The starting design is a 65-residue minibinder that lays two helices against a mostly helical surface of its target, an HTH arsR-type domain-containing protein from a Nitrospirota bacterium. All structures and binding outcomes described here come from a model; none has been measured.

Target sequence: MRSVLLITKALADNNRLRIIMALEKSSELCVCQIIELLEISGATVSRHLSILQNAGLLQSRKDGRWMHYRLADDSSDPMVCEALDWISRSLKISKKSKKDIQKLKTILKTDPEMLCERQRKN

Starting binder sequence: SKEEALEAAQKKFVKALDEWDEASDDDDDDDEGEEYYQEQMQKALLEFFDVMQYFRREEEEEEEQ

Backbone model:
Amino acid sequence: MRSVLLITKALADNNRLRIIMALEKSSELCVCQIIELLEISGATVSRHLSILQNAGLLQSRKDGRWMHYRLADDSSDPMVCEALDWISRSLKISKKSKKDIQKLKTILKTDPEMLCERQRKN
Amino acid sequence: SKEEALEAAQKKFVKALDEWDEASDDDDDDDEGEEYYQEQMQKALLEFFDVMQYFRREEEEEEEQ
């Protein structure tokens, strides 16, 4: 059994759950869009993404200059898939998830290169 | 029942998360407080997995009888 403790520890964080719910709604986001959504440091977001990816909850790809993330798909560990499904059903109507989804709609209208450029200048 | 046990785990998970989100709005957040919520959420997640495994085993035993 791939560590149940690793998966459950990765999911036991409010900001990491925000990332998961955003990726469920939008299927794929670049790192800059995630930073914009959470409004925390890029270093902290990168750490959260690494934790989730190490637990098998996320997949990444590089699109030229940017990292893009998506939730692990159906070919992944069944335990991961069960956990993601349970999280989605537990939080889909939460007040926090609804606020994040509204903010995400605005973020998706902004050119990702502009977001990344602004964040990189710091 | 299975449904009741899963609902109990879900309520614990959501309650801990909601409490954390309310505490995070405070400027003086304590790192020890953060660990408390993380532990409660992880316990609820472990409970979810335990329930799923327990009732899967029960189903297998009923099929064998």

On the binder's first helix, Ala9, Gln10 and Phe13 gather around target Trp86, while Leu17 and Trp20 reach target Asn14. On the second helix, Met41 lies against the target loop formed by Ala12 and Asp13. Binder Gln42, Leu45, Leu46 and Phe49 surround target Thr8, and binder Phe48 rests on Trp86. Each trial is compared with the baseline, the best design so far, which is initially the starting design.

Trial 1 changes Gln42 to Glu in the binder's second helix, and predicted binding stays about the same. The glutamine hydrogen-bonds to target Thr8 and lies against Lys9. The glutamate gives up that hydrogen bond, forms a salt bridge with Lys9 and touches Thr8 and Ala12. One polar interaction seems to pay for the other, and the baseline keeps Gln42.

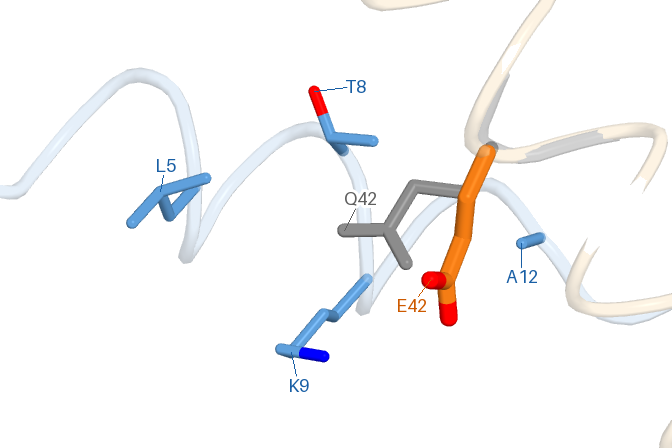
Gln42 to Glu is shown with the old side chain in gray, the new one in orange, and target Leu5, Thr8, Lys9 and Ala12 in blue. Dashes in these pictures mark polar contacts in a single prediction; some don't hold up in repeat predictions, and the text doesn't count them.

Trial 2 combines Leu17 to Arg in the first helix with Phe48 to Gln in the second, and is predicted to weaken binding. The arginine keeps the leucine's contacts with target Leu17 and Leu91 but leaves Asn14, hydrogen-bonding to Ser94 and lying against Lys96. Gln48 still touches target Trp86. The cost could come from placing a positive charge beside a lysine or from taking an aromatic partner away from the tryptophan. Neither replacement is kept.

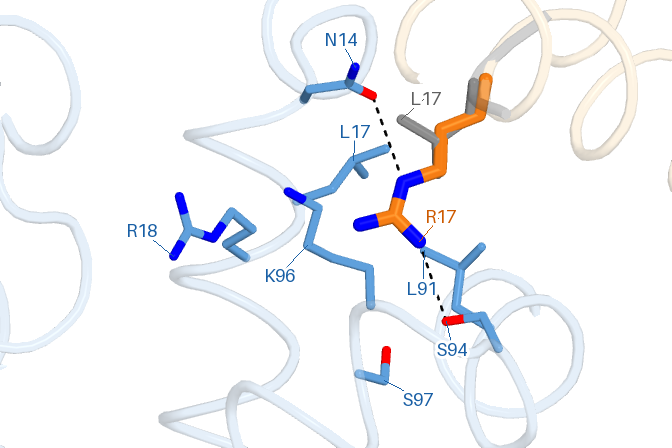
Binder Leu17 to Arg is shown among target residues including Asn14, Leu17, Leu91, Ser94 and Lys96.

Trial 3 changes Met41 to Leu in the second helix, which is predicted to strengthen binding. The leucine stays on target Ala12 and Asp13 but no longer reaches target Leu17. Elsewhere, binder Phe13 gains target Leu91, while binder Leu45 and Leu46 lose Trp86 and Leu5, respectively. The contacts alone show no clear advantage, although a shorter, less flexible side chain may settle against the loop more easily. Leu41 enters the baseline.

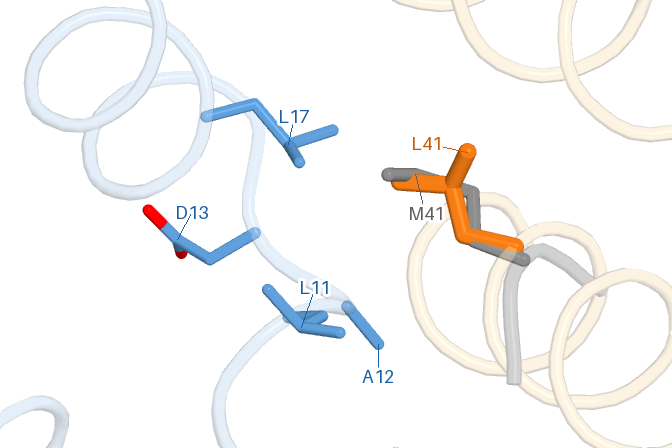
Met41 to Leu is shown beside target Leu11, Ala12, Asp13 and Leu17.

In trial 4, Gln38 to Asn in the second helix makes the design much less likely to bind, by the model. The glutamine only grazes target Ala12 and Asp13, whereas the asparagine, one methylene shorter, sits against Ala12. The first helix also changes partners: it gains contacts with target Ile93 and Ser94, but binder Phe13 and Leu17 lose Leu91, and the latter loses Asn14 too. This suggests that the shorter side chain alters how the whole binder sits. Gln38 stays.

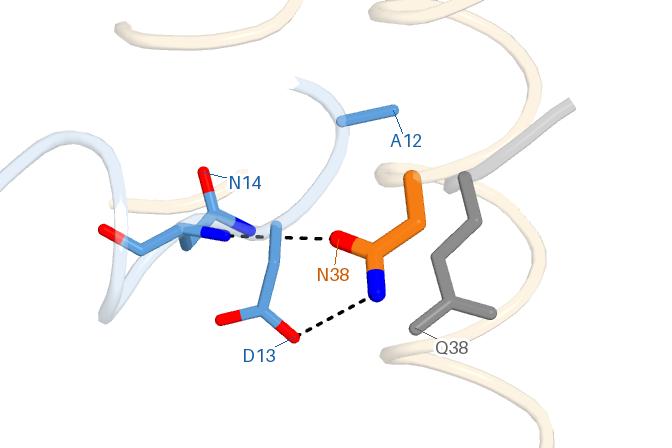
Gln38 to Asn is shown beside target Ala12, Asp13 and Asn14.

Trial 5 pairs Trp20 to Tyr in the first helix with Gln53 to Glu in the second, and the design is more likely to bind, by the model. Tyrosine covers target Asp13 and Asn14 as tryptophan does, and binder Asp21 and Ser24 now hydrogen-bond to Asn14. Position 53 goes from brushing target Val4 and Met79 to having no lasting contact. The smaller ring may let its polar neighbors approach Asn14, but the trial cannot assign credit to either replacement. Both join Leu41 in the baseline.

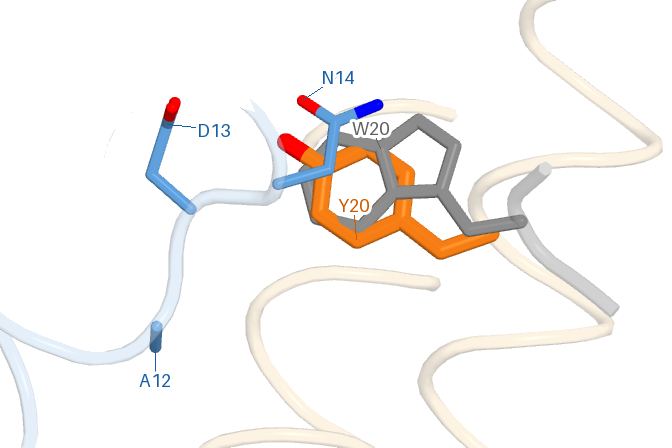
Trp20 to Tyr is shown with target Ala12, Asp13 and Asn14.

Trial 6 makes Glu7 to Arg in the first helix together with Gln38 to Asn, and is predicted to weaken binding greatly. Position 7 has no stable contact with either side chain. In this baseline Gln38 hydrogen-bonds to target Asp13, and the asparagine trades that bond for contact with Ala12. Binder Tyr20 also loses Asp13, and binder Leu17 loses Asn14. Given trial 4, Asn38 is the likelier cause, and the pair is discarded.

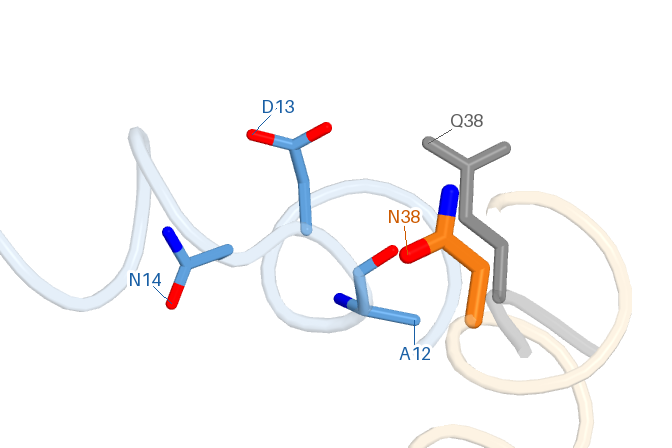
The Gln38 to Asn replacement of trial 6 is shown with target Ala12, Asp13 and Asn14.

Trial 7 joins Gln42 to Glu with Glu61 to Ala, both in the second helix, and leaves predicted binding essentially unchanged. Glu42 again exchanges the hydrogen bond to target Thr8 for a salt bridge with Lys9. Position 61, near the binder's end, holds no contact before or after. The exchange again appears even, and the baseline stands.

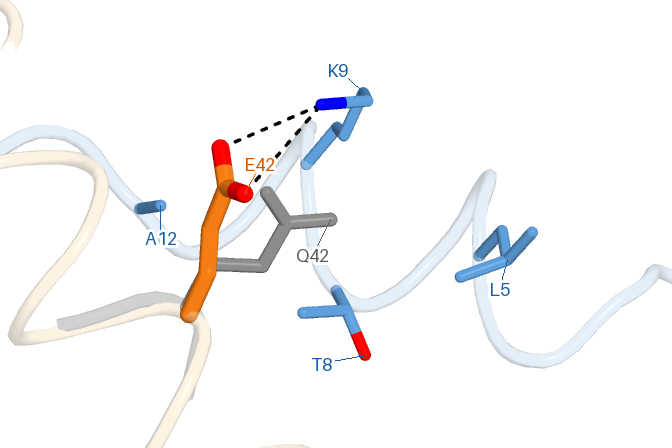
Gln42 to Glu is shown with target Leu5, Thr8, Lys9 and Ala12.

In trial 8, Glu34 to Tyr in the second helix leaves the design about as likely to bind, by the model. The glutamate sits near the like charge of target Asp13, and the tyrosine removes that charge without finding a steady partner. Binder Asp29 gains contact with target Ile40, and binder Asp31 forms a salt bridge with Arg47. These apparently helpful changes bring no clear benefit, so Glu34 remains.

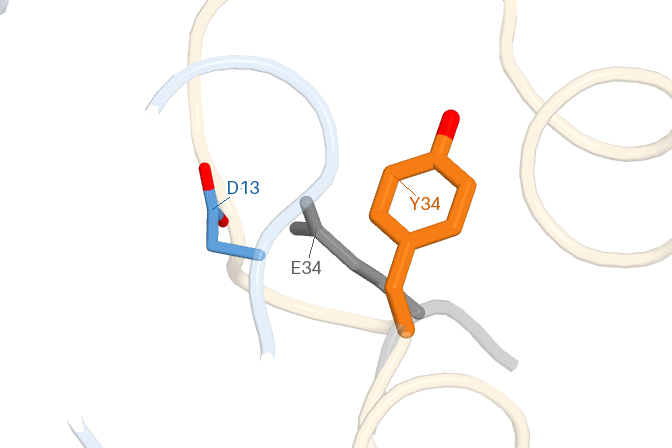
Glu34 to Tyr is shown with target Asp13.

Trial 9 changes Tyr20 to Gln and is predicted to weaken binding. Where the ring lies against target Asp13 and Asn14, the glutamine only skims Asn14. The hydrogen bonds from binder Asp21 and Ser24 to Asn14 disappear as well, suggesting that the ring helps hold this polar patch together. The baseline keeps Tyr20.

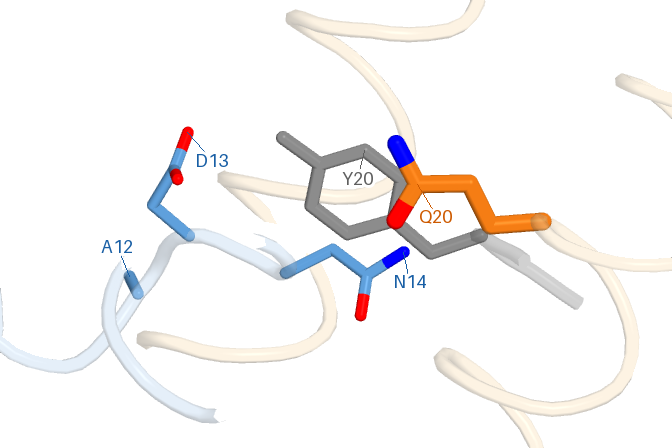
Tyr20 to Gln is shown beside target Ala12, Asp13 and Asn14.

Trial 10 applies Gln38 to Asn alone to the current baseline, and predicted binding weakens sharply. The hydrogen bond to target Asp13 again gives way to contact with Ala12. Binder Tyr20 loses Asp13, while binder Leu17 and Asp21 lose Asn14. The large loss in trial 6 therefore does not require Arg7. Since glutamine and asparagine carry the same amide, length is probably what matters.

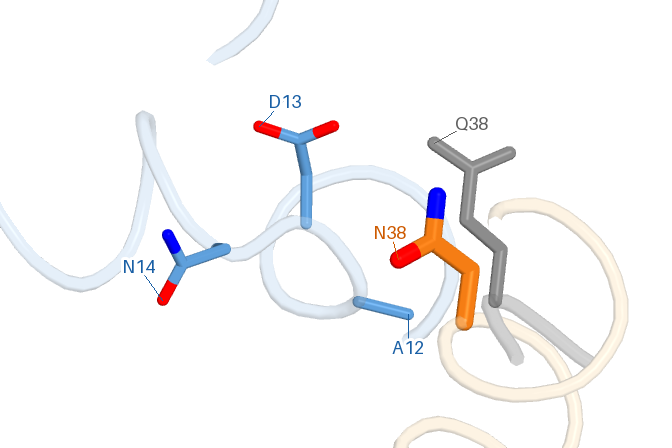
Gln38 to Asn is drawn next to target Ala12, Asp13 and Asn14.

Trial 11 combines Ala9 to Val in the first helix with Gln38 to Asn, giving a design far less likely to bind, by the model. Valine touches target Trp86 just as alanine does. Asn38 once more lacks the bond to Asp13, and the first helix gains contacts with target Ile93 and Ser94 while losing others with Asn14, Leu17 and Leu91. Valine does not rescue the design, though its own effect is unknown. Neither replacement is carried forward.

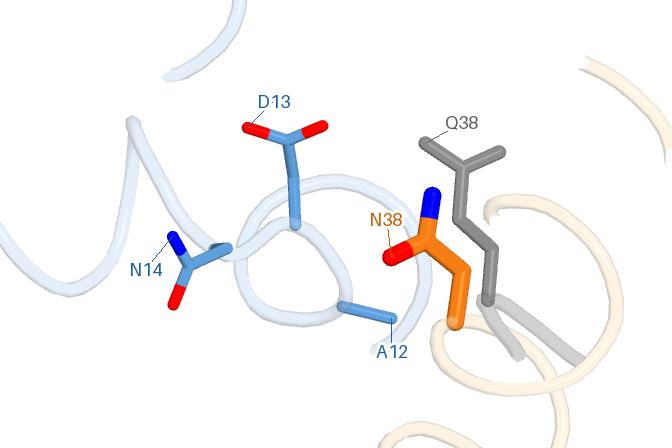
The Gln38 to Asn replacement of trial 11 is shown with target Ala12, Asp13 and Asn14.

In trial 12, Tyr20 to Met is predicted to weaken binding greatly. Methionine keeps contact with target Asn14 but not with Asp13, and binder Ser24 loses its hydrogen bond to Asn14. A flexible hydrophobic chain seems a poor substitute for a flat ring, although these modest contact changes do not explain the size of the loss. Tyr20 is retained.

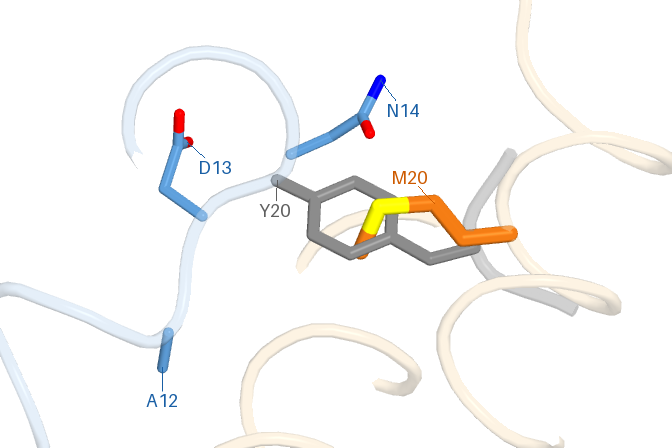
Tyr20 to Met is shown with target Ala12, Asp13 and Asn14.

Trial 13 changes Met52 to Val in the second helix, with little effect on predicted binding. The methionine touches target Met79 and Glu82, while the shorter valine reaches only Glu82. Contact with Met79 from this position thus appears dispensable. With nothing gained, the baseline keeps Met52.

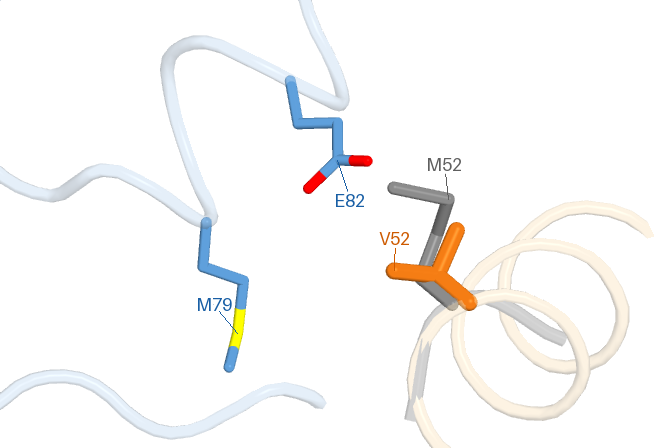
Met52 to Val is shown beside target Met79 and Glu82.

Trial 14 makes Ala44 to Met and Met52 to Asn, both in the second helix, and by the model the result is much less likely to bind. Position 44 only brushes target Trp86 with either side chain. Asn52 loses target Met79 and scarcely reaches Glu82. Farther away, binder Ala9 loses Trp86, and Asp21 and Ser24 lose their bonds to target Asn14. Added bulk at 44, polarity at 52 or both could be responsible, and the pair is dropped.

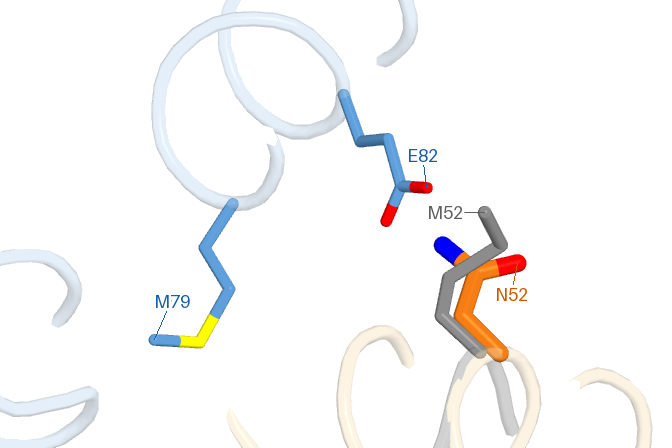
Met52 to Asn is shown beside target Met79 and Glu82.

Trial 15 changes Tyr20 to Thr, and predicted binding becomes far weaker. The small threonine leaves target Asp13 and Asn14 and hydrogen-bonds to Lys96 instead. The first helix picks up target Ile93 and Ser94, while binder Phe13 loses Ile87 and Leu91 and binder Leu17 loses Asn14. The pattern resembles trial 4 and suggests that the helix has slipped off its hydrophobic seat. The baseline is unchanged.

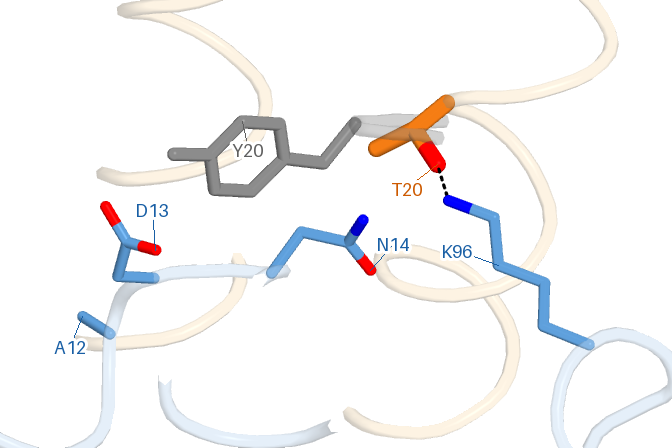
Tyr20 to Thr is shown with target Ala12, Asp13, Asn14 and Lys96.

In trial 16, Phe49 to Val in the second helix makes the design less likely to bind, by the model. The phenylalanine spans a largely nonpolar patch of target Val4, Ile7, Thr8, Met79 and Ala83, of which valine reaches only Val4 and Met79. Valine is hydrophobic too, but apparently too small to fill the site. Phe49 stays.

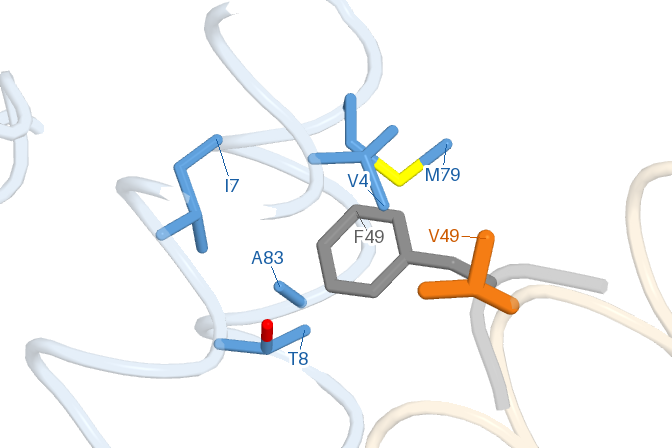
Phe49 to Val is shown among target Val4, Ile7, Thr8, Met79 and Ala83.

The best design overall is the baseline set in trial 5, carrying Met41 to Leu, Trp20 to Tyr and Gln53 to Glu. By the model it is far more likely to bind than the starting design, and its interface is predicted with confidence.

Final binder sequence: SKEEALEAAQKKFVKALDEYDEASDDDDDDDEGEEYYQEQLQKALLEFFDVMEYFRREEEEEEEQ

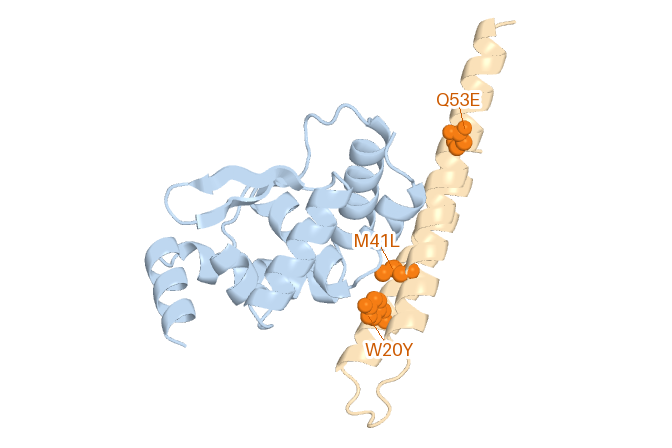
The final complex is shown with the target in pale blue, the binder in pale orange and the replaced side chains Tyr20, Leu41 and Glu53 as orange spheres.

Against this target, the predictions favor a binder that combines broad hydrophobic contact with a precise fit around target Ala12, Asp13 and Asn14. In the modelled complex, binder Phe13 and Leu17 cover target Leu17 and Leu91, binder Phe13 and Phe48 flank Trp86, and binder Leu45 and Leu46 lie along the helix bearing Thr8. A large ring is favored over valine at binder position 49. Around the target loop, the predictions favor leucine over methionine at 41, the full length of glutamine at 38, and an aromatic ring at 20, with binder Asp21 and Ser24 hydrogen-bonding to Asn14.

There is more freedom at binder position 42 (Gln or Glu), 34 (Glu or Tyr) and 52 (Met or Val). The choices to avoid are Asn at 38, Val at 49, and Gln, Met or Thr at 20, along with the combinations of Arg17 with Gln48 and Met44 with Asn52. New contacts near target Ile93 and Ser94 are not predicted to make up for a looser hold on Asn14 and Leu91.